Fitting a nanobody to a MarR family transcriptional regulator

How does a binder grip a surface where hydrophobic patches sit among charged side chains? This site on a MarR family transcriptional regulator mixes alanine-bearing helices, strands and polar loops. A nanobody has to cover nonpolar surface while leaving the polar groups with partners or access to water.

Target sequence: MKELKLKRVYLPAAATDGYRILVDRLWPRGLKKEEAAIDLWDKQLAPSTELRKWFAHVPDRFPEFARRYAAELRGNAALAGLAAELGRHEVVTLLFSARDEQHNNAVVLAQVLHDVLAK

Starting nanobody: EVQLVESGGGVVQPGGSLRLSCAASGFTIDWNTMYWYRQAAGIERELIASIDTLGIPDYVKSVKGRFTISRDNSENTMYLQMNSLRAEDTGLYYCATYAFDPDEMVITLHWGQGTLVTVSS

Computed backbone of the complex, before any changes:
């Protein structure tokens, strides 16, 4: 893998996105599967429902959300499998539905995946 | 703007010790895994140590037991304590972290400028 990108799933797909992975637990509202151009939907690594509801996309909660989500990911046996899948592609884009492009689950997941791949 | 500044490099004899520092600015290190890389002349940079957000370190075999990585989140600084230094430890030492760029929507590896460590008799 040469590049890991993040993108809102509602933005148009582009060839420069490479392998497109949706990382939300819930399917994005209003998005048809035939129009989404999603190569993989990995909901196993999405934040727990309890954590997602507690976070509620409140930016002030992001530091604690990031800590708790990173801990969930480190305890999740599926993490190594997704990291291996990333290694099979030159460009991977993690897709998310949140409006806040800086304080969301995909940002945290991307950081954890880079940590796994760096070892 | 993400900035990393290494310091503490110098000239030491074999068997000696140095303590490197990496001061971060433009972000807080609390939520970042921090890395030390080194580059000997004519060789690509190699990862030698990391410390995650929980403070759990990881080392490559060539430095394990001799080097200790640590972080002080209150000072926004990472450290590398290097003991039992050998000639093959000579090189430029860089701290690094993966940082999210919201303008480009990518995660990229950011580096400091490096600090030189020379181990010679």
């Amino acid at each position: 893998m040469k590049e890991l990108k993040l993108k809102r799933v509602y933005l148009p797909a582009a060839a420069t996105d490479g392998y497109r992975i949706l990382v939300d637990r819930l399917w994005p509202r209003g998005l048809k599967k035939e129009e989404a151009a999603i190569d993989l939907w990995d909901k196993q690594l999405a934040p727990s429902t309890e954590l997602r509801k507690w976070f509620a996309h409140v930016p002030d909660r992001f530091p604690e959300f990031a800590r708790r989500y990173a801990a969930e990911l480190r305890g999740n046996a599926a993490l190594a499998g997704l990291a291996a899948e990333l290694g099979r592609h030159e460009v991977v884009t993690l897709l998310f539905s949140a409006r806040d492009e800086q304080h969301n689950n995909a940002v945290v997941l991307a950081q954890v995946l880079h940590d796994v791949l760096a070892k | 703007e993400v900035q990393l500044v290494e310091s503490g490099g110098g000239v030491v004899q074999p068997g000696g010790s140095l303590r490197l520092s990496c001061a971060a600015s433009g972000f807080t290190i609390d939520w970042n895994t921090m890395y030390w890389y080194r580059q000997a002349a004519g060789i690509e940079r190699e990862l030698i140590a990391s410390i995650d957000t929980l403070g759990i370190p990881d080392y490559v075999k060539s430095v394990k037991g001799r080097f200790t990585i640590s972080r002080d989140n209150s000072e926004n600084t990472m450290y590398l304590q290097m003991n039992s230094l050998r000639a093959e430890d000579t090189g430029l030492y860089y701290c690094a972290t993966y940082a999210f760029d919201p303008d480009e929507m990518v995660i990229t590896l950011h580096w400091g400028q490096g600090t030189l460590v020379t181990v010679s008799s």

All structures and effects on binding here are computed rather than measured, reflecting how a predictive model judges the interface. Residues are numbered sequentially along each chain, without an antibody numbering scheme. Each design makes one substitution in the current lead, initially the starting nanobody, and is compared with it.

What does p.Phe100Gln do in CDR3, the nanobody's third binding loop? Prediction: it is expected to reduce affinity. Phe100 rests against target Leu6, Gln102 and Val107, whereas glutamine only grazes them, and binder Pro102 and Ile107 also lose some packing. A polar amide probably suits this partly hydrophobic patch poorly.

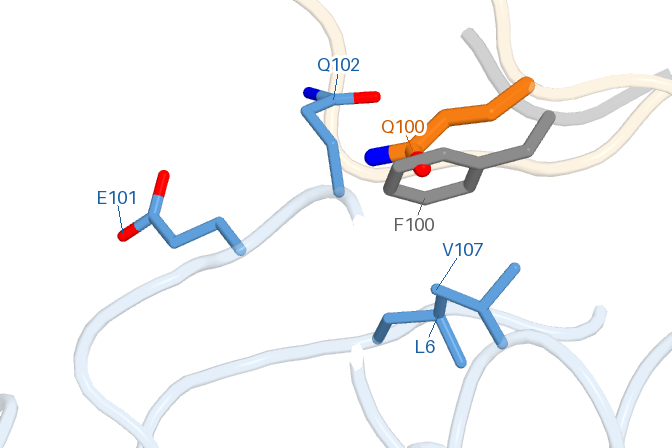
The p.Phe100Gln substitution, with the old side chain in gray, the new one in orange, and target Leu6, Glu101, Gln102 and Val107 in blue. Each close-up shows one of several predicted models, with close polar atoms joined by dashes; some don't hold up in repeat predictions, and the text doesn't count them.

How does p.Met105Thr fare in the same loop? Prediction: a large reduction in affinity is expected. Met105 forms a backbone hydrogen bond with target Leu6 and nestles against Leu6, Phe96 and Glu101. The threonine design cannot be placed reliably, so its contacts are unknown, but a short, branched side chain may lack the necessary reach.

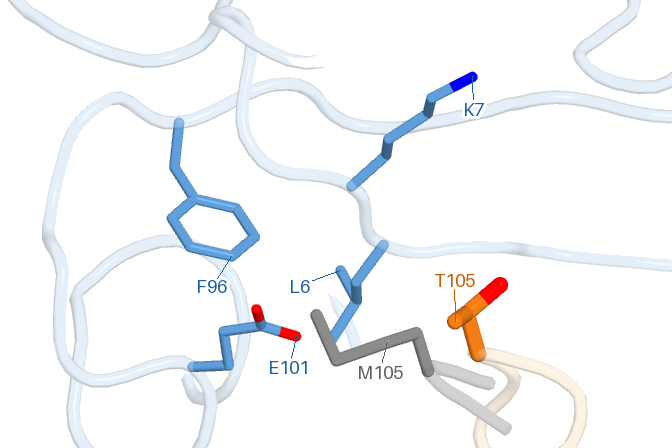
The p.Met105Thr substitution beside target Leu6, Lys7, Phe96 and Glu101.

What about p.Asp58Glu in CDR2? Prediction: affinity is expected to hold steady. Both acids lie against target Lys119, and the longer glutamate adds a salt bridge. Such pairs compete with water, which may explain the lack of benefit. Asp58 stays.

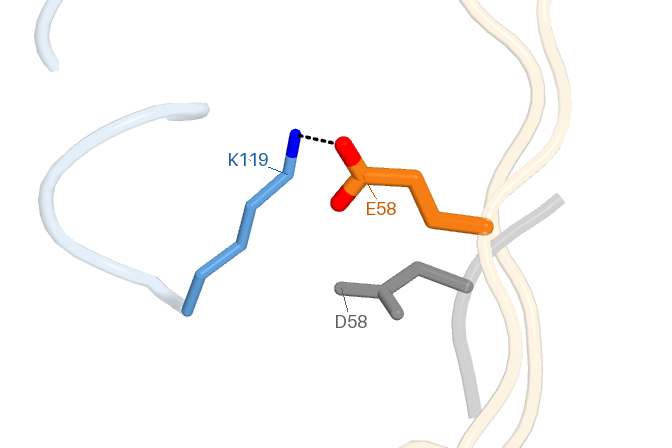
The p.Asp58Glu substitution beside target Lys119.

What happens when p.Asp52Gln removes a CDR2 charge? Prediction: little change in affinity is expected. The salt bridge to target Arg74 gives way to glancing contact with Arg74, Asp115 and Lys119, suggesting that the bridge contributes little overall. The current lead is unchanged.

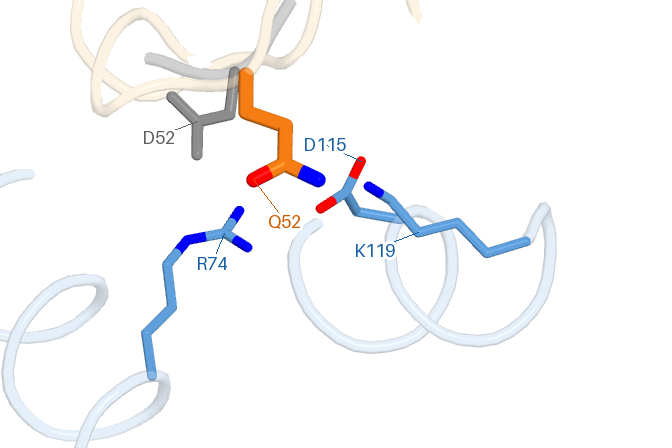
The p.Asp52Gln substitution with target Arg74, Asp115 and Lys119.

How does nearby p.Leu54Ile compare? Prediction: affinity is expected to stay about the same. Leucine only brushes target Arg74 and isoleucine finds no lasting contact, so there seems little to gain or lose. The substitution is set aside.

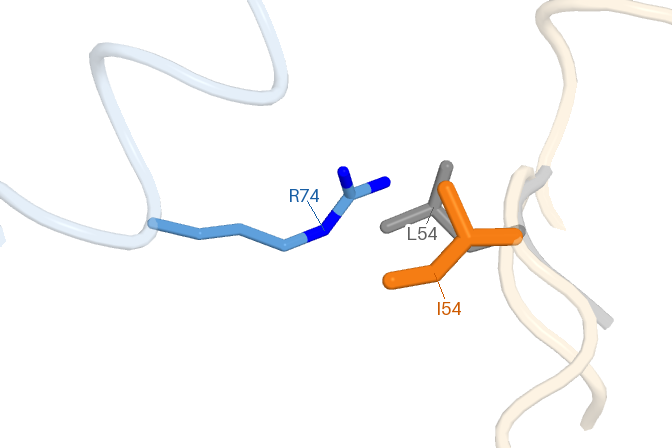
The p.Leu54Ile substitution near target Arg74.

What follows from p.Thr53Ile, also in CDR2? Prediction: it is expected to enhance affinity greatly. Threonine hardly reaches target Arg74, while isoleucine settles onto Ala70 in a target helix. Binder Leu54 now meets target Arg67 and Ala70, and binder Ser50 gains a hydrogen bond to target Lys119. Covering the small alanine with a hydrophobic side chain plausibly seats the whole loop better. This design becomes the current lead.

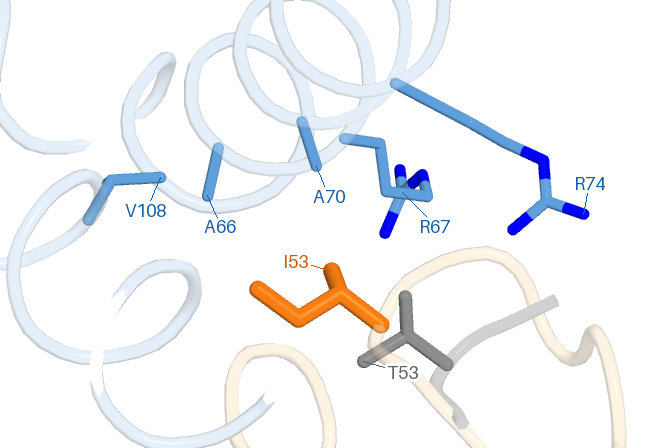
The p.Thr53Ile substitution with target Ala66, Arg67, Ala70, Arg74 and Val108.

What does p.Tyr98Glu bring to CDR3? Prediction: affinity is expected to fall sharply. Tyr98 leans on target His114 and makes a backbone hydrogen bond to Gln111. Glutamate keeps the His114 contact and hydrogen bonds to it, but binder Tyr35 and Ser50 lose their bonds to target Asp115 and Lys119. A negative charge near Asp115 may unsettle the surrounding interface.

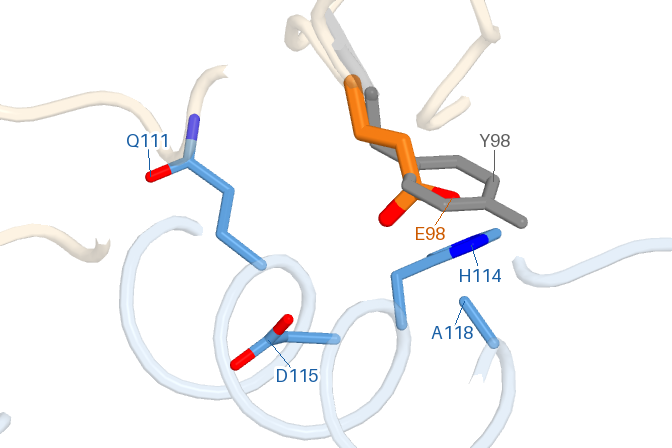
The p.Tyr98Glu substitution with target Gln111, His114, Asp115 and Ala118.

How does p.Val106His fare further along CDR3? Prediction: it is expected to reduce affinity. Both side chains touch Lys5 on a target strand, and histidine adds a hydrogen bond to target Glu3. These contacts do not explain the loss, though valine's preference for an extended backbone could matter.

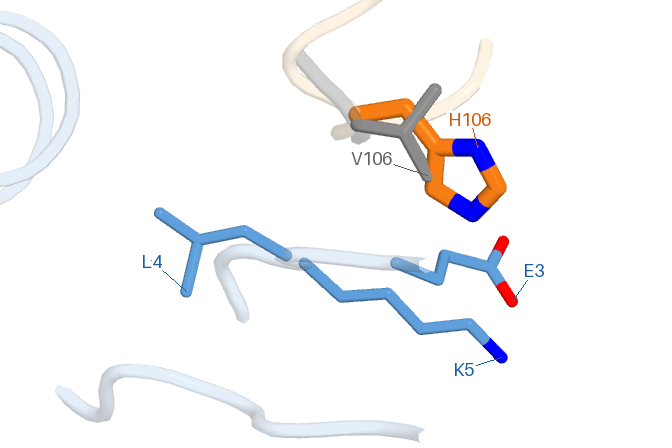
The p.Val106His substitution beside target Glu3, Leu4 and Lys5.

What is the effect of p.Tyr98Leu? Prediction: comparable affinity is expected. Leucine fits against target Gln111 and His114, and binder Tyr35 gains contact with His114, while CDR3 loses some packing at target Leu6 and Gln102. An uncharged side chain seems able to serve here without an aromatic ring. The current lead keeps Tyr98.

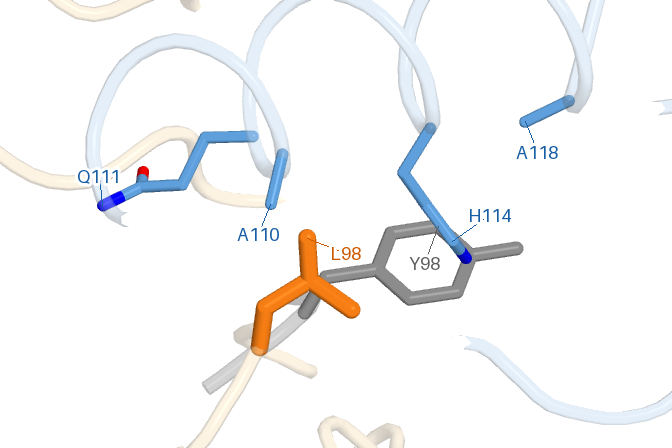
The p.Tyr98Leu substitution with target Ala110, Gln111, His114 and Ala118.

What does p.Leu54Ile do with Ile53 beside it? Prediction: this time it is expected to enhance affinity. Leu54 now lies against target Arg67, Ala70 and Ala71, and isoleucine keeps just the alanines. Its different branching may fit the helix more snugly, which presumably matters only once this position reaches the target. The design becomes the current lead, showing how a substitution's value can depend on its neighbors.

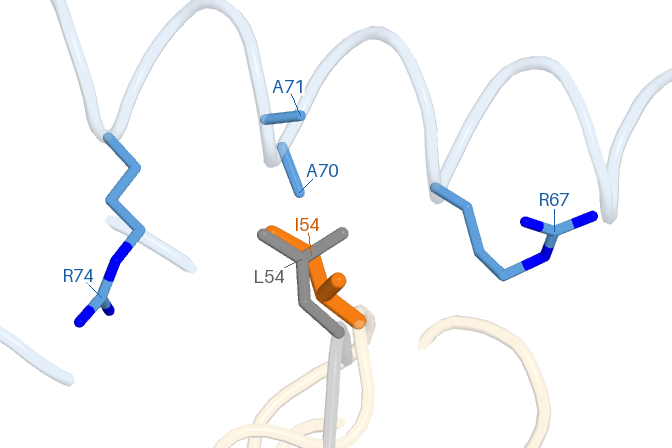
The p.Leu54Ile substitution with target Arg67, Ala70, Ala71 and Arg74.

What if p.Ile107Val shortens a CDR3 side chain? Prediction: no real shift in affinity is expected. Valine preserves the backbone hydrogen bond with target Leu4 and the packing against Ala110 and His114. It lets go of target Leu6, but gains elsewhere, including binder Trp31 and Phe100 meeting target Val107, may compensate. Ile107 stays.

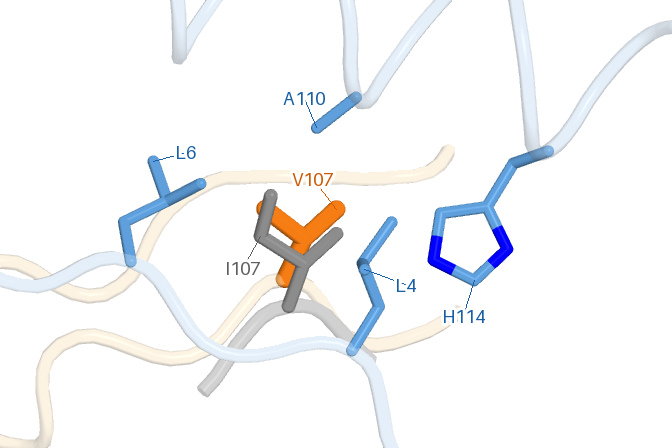
The p.Ile107Val substitution with target Leu4, Leu6, Ala110 and His114.

How does CDR2 respond to p.Ile53Phe? Prediction: it is expected to reduce affinity substantially. Isoleucine contacts target Ala66, Arg67 and Ala70, while phenylalanine retains only the alanines. Binder Ile54 also leaves Ala70, and binder Ser50 loses its bond to target Lys119. The ring is probably too bulky for the loop to sit close.

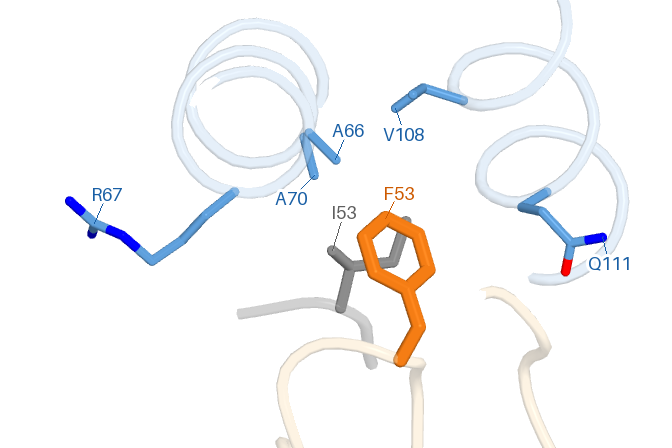
The p.Ile53Phe substitution with target Ala66, Arg67, Ala70, Val108 and Gln111.

What about p.Thr108Gly in CDR3? Prediction: reduced affinity is expected. Neither residue has a persistent contact with the target, so contacts offer no explanation. Glycine's flexibility might make the loop harder to hold in shape.

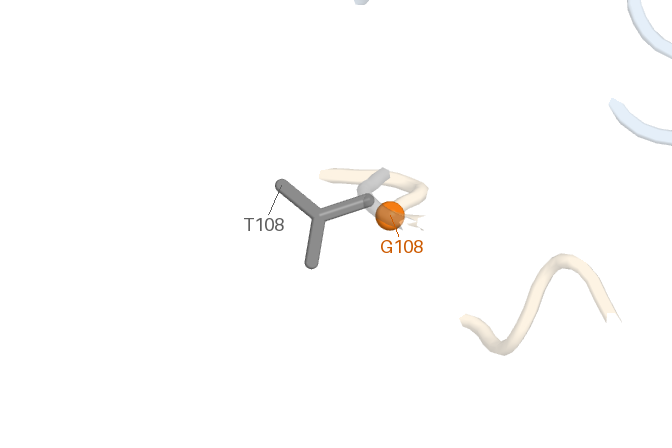
The p.Thr108Gly substitution, with no target residue close enough to draw.

How does p.Phe100Leu compare? Prediction: it is expected to enhance affinity. In the current lead, Phe100 rests on target Leu6. Leucine keeps that contact and also engages target Gln102. Taken with the glutamine result, this suggests a patch that prefers hydrophobic character but accommodates a branched chain better than a ring. Leu100 is carried forward.

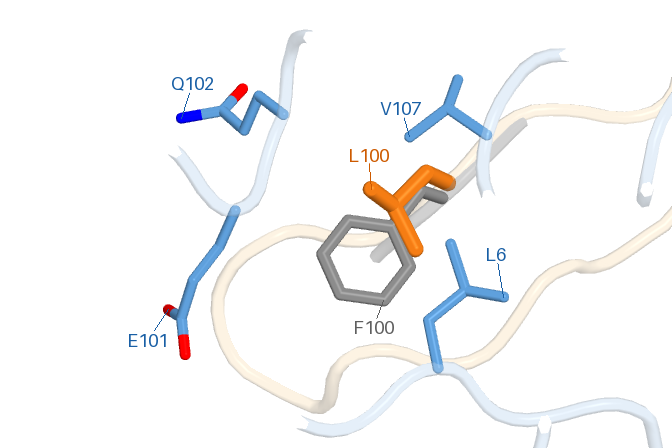
The p.Phe100Leu substitution with target Leu6, Glu101, Gln102 and Val107.

What does nearby p.Pro102Tyr do? Prediction: affinity is expected to be essentially unchanged. Either residue lies against target Gln102, although with tyrosine, binder Leu100 loses that same partner and binder Met105 loses target Phe96. The larger side chain appears to offer no net advantage, and proline stays.

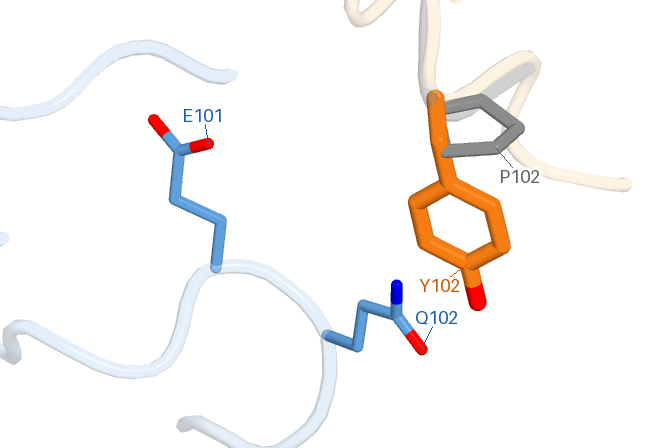
The p.Pro102Tyr substitution beside target Glu101 and Gln102.

What comes of p.Ile54Trp in CDR2? Prediction: a steep drop in affinity is expected. Isoleucine covers target Ala70 and Ala71, whereas tryptophan meets Ala70 and Arg74. CDR1 contacts shift too: binder Asp30 gains a salt bridge to target Arg67, while binder Trp31 trades target Pro63 and His103 for Ala66. The large ring may push the nanobody out of its preferred position.

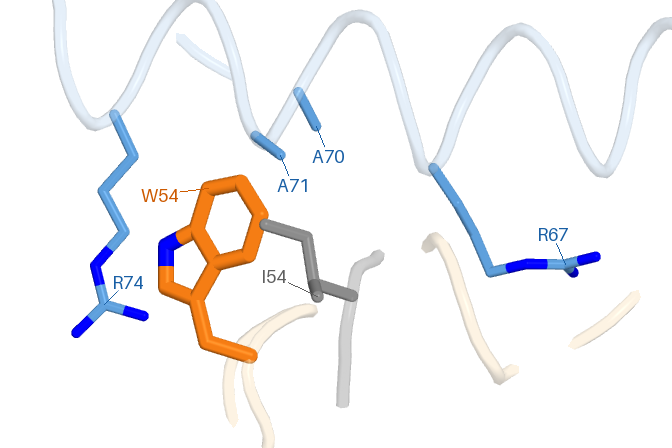
The p.Ile54Trp substitution with target Arg67, Ala70, Ala71 and Arg74.

How does p.Tyr98Arg fare in CDR3? Prediction: it is expected to reduce affinity. Arginine retains tyrosine's contacts with target Gln111 and His114, but CDR1 contacts rearrange, with binder Thr33 exchanging a backbone hydrogen bond to Gln111 for a bond to target Asp115. With glutamate also disfavored and leucine tolerated, the likely preference is for an uncharged residue.

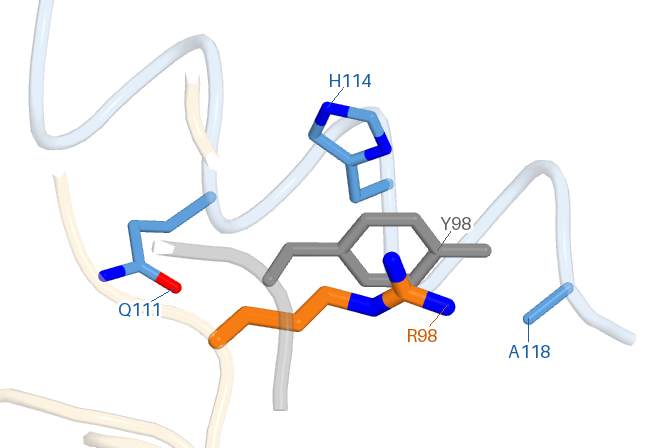
The p.Tyr98Arg substitution with target Gln111, His114 and Ala118.

What does p.Ile56Tyr do in CDR2? Prediction: affinity is expected to remain similar. Both side chains lean against target Arg74, which seems to accept either an aliphatic or an aromatic partner. Ile56 stays.

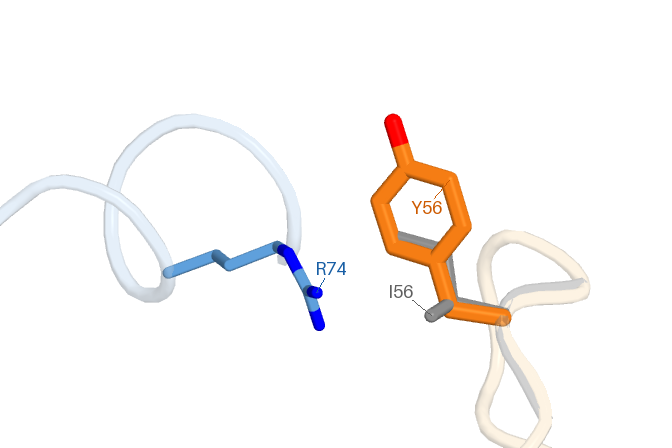
The p.Ile56Tyr substitution beside target Arg74.

The best design of the series combines p.Thr53Ile, p.Leu54Ile and p.Phe100Leu. Its interface is modelled with confidence, and its predicted affinity is far higher than that of the starting nanobody.

Final nanobody: EVQLVESGGGVVQPGGSLRLSCAASGFTIDWNTMYWYRQAAGIERELIASIDIIGIPDYVKSVKGRFTISRDNSENTMYLQMNSLRAEDTGLYYCATYALDPDEMVITLHWGQGTLVTVSS

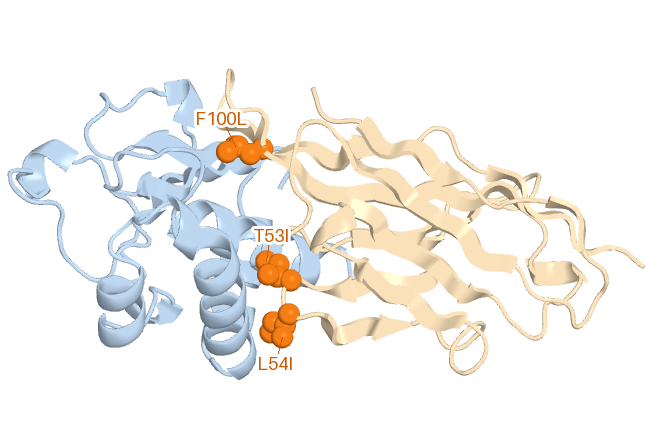
The final complex, with the target in pale blue, the binder in pale orange and the side chains that differ from the start as orange spheres.

For this target, the predictions favor medium-sized hydrophobic side chains that fit closely. In CDR2, that means isoleucine at binder positions 53 and 54, against the helix bearing target Ala66, Ala70 and Ala71. In CDR3, they favor leucine at 100 and methionine at 105 around target Leu6, and an uncharged tyrosine or leucine at 98 against target His114. Binder positions 105 and 107 pair with the backbone of the target strand, with valine preferred over histidine between them and either isoleucine or valine accepted at 107.

The modelled contacts with target Arg74 and Lys119 are more forgiving, and an added hydrogen bond or salt bridge does not by itself raise predicted affinity. The predictions argue against large aromatic rings at binder positions 53 and 54, either charge at 98, glutamine at 100, threonine at 105 and glycine at 108.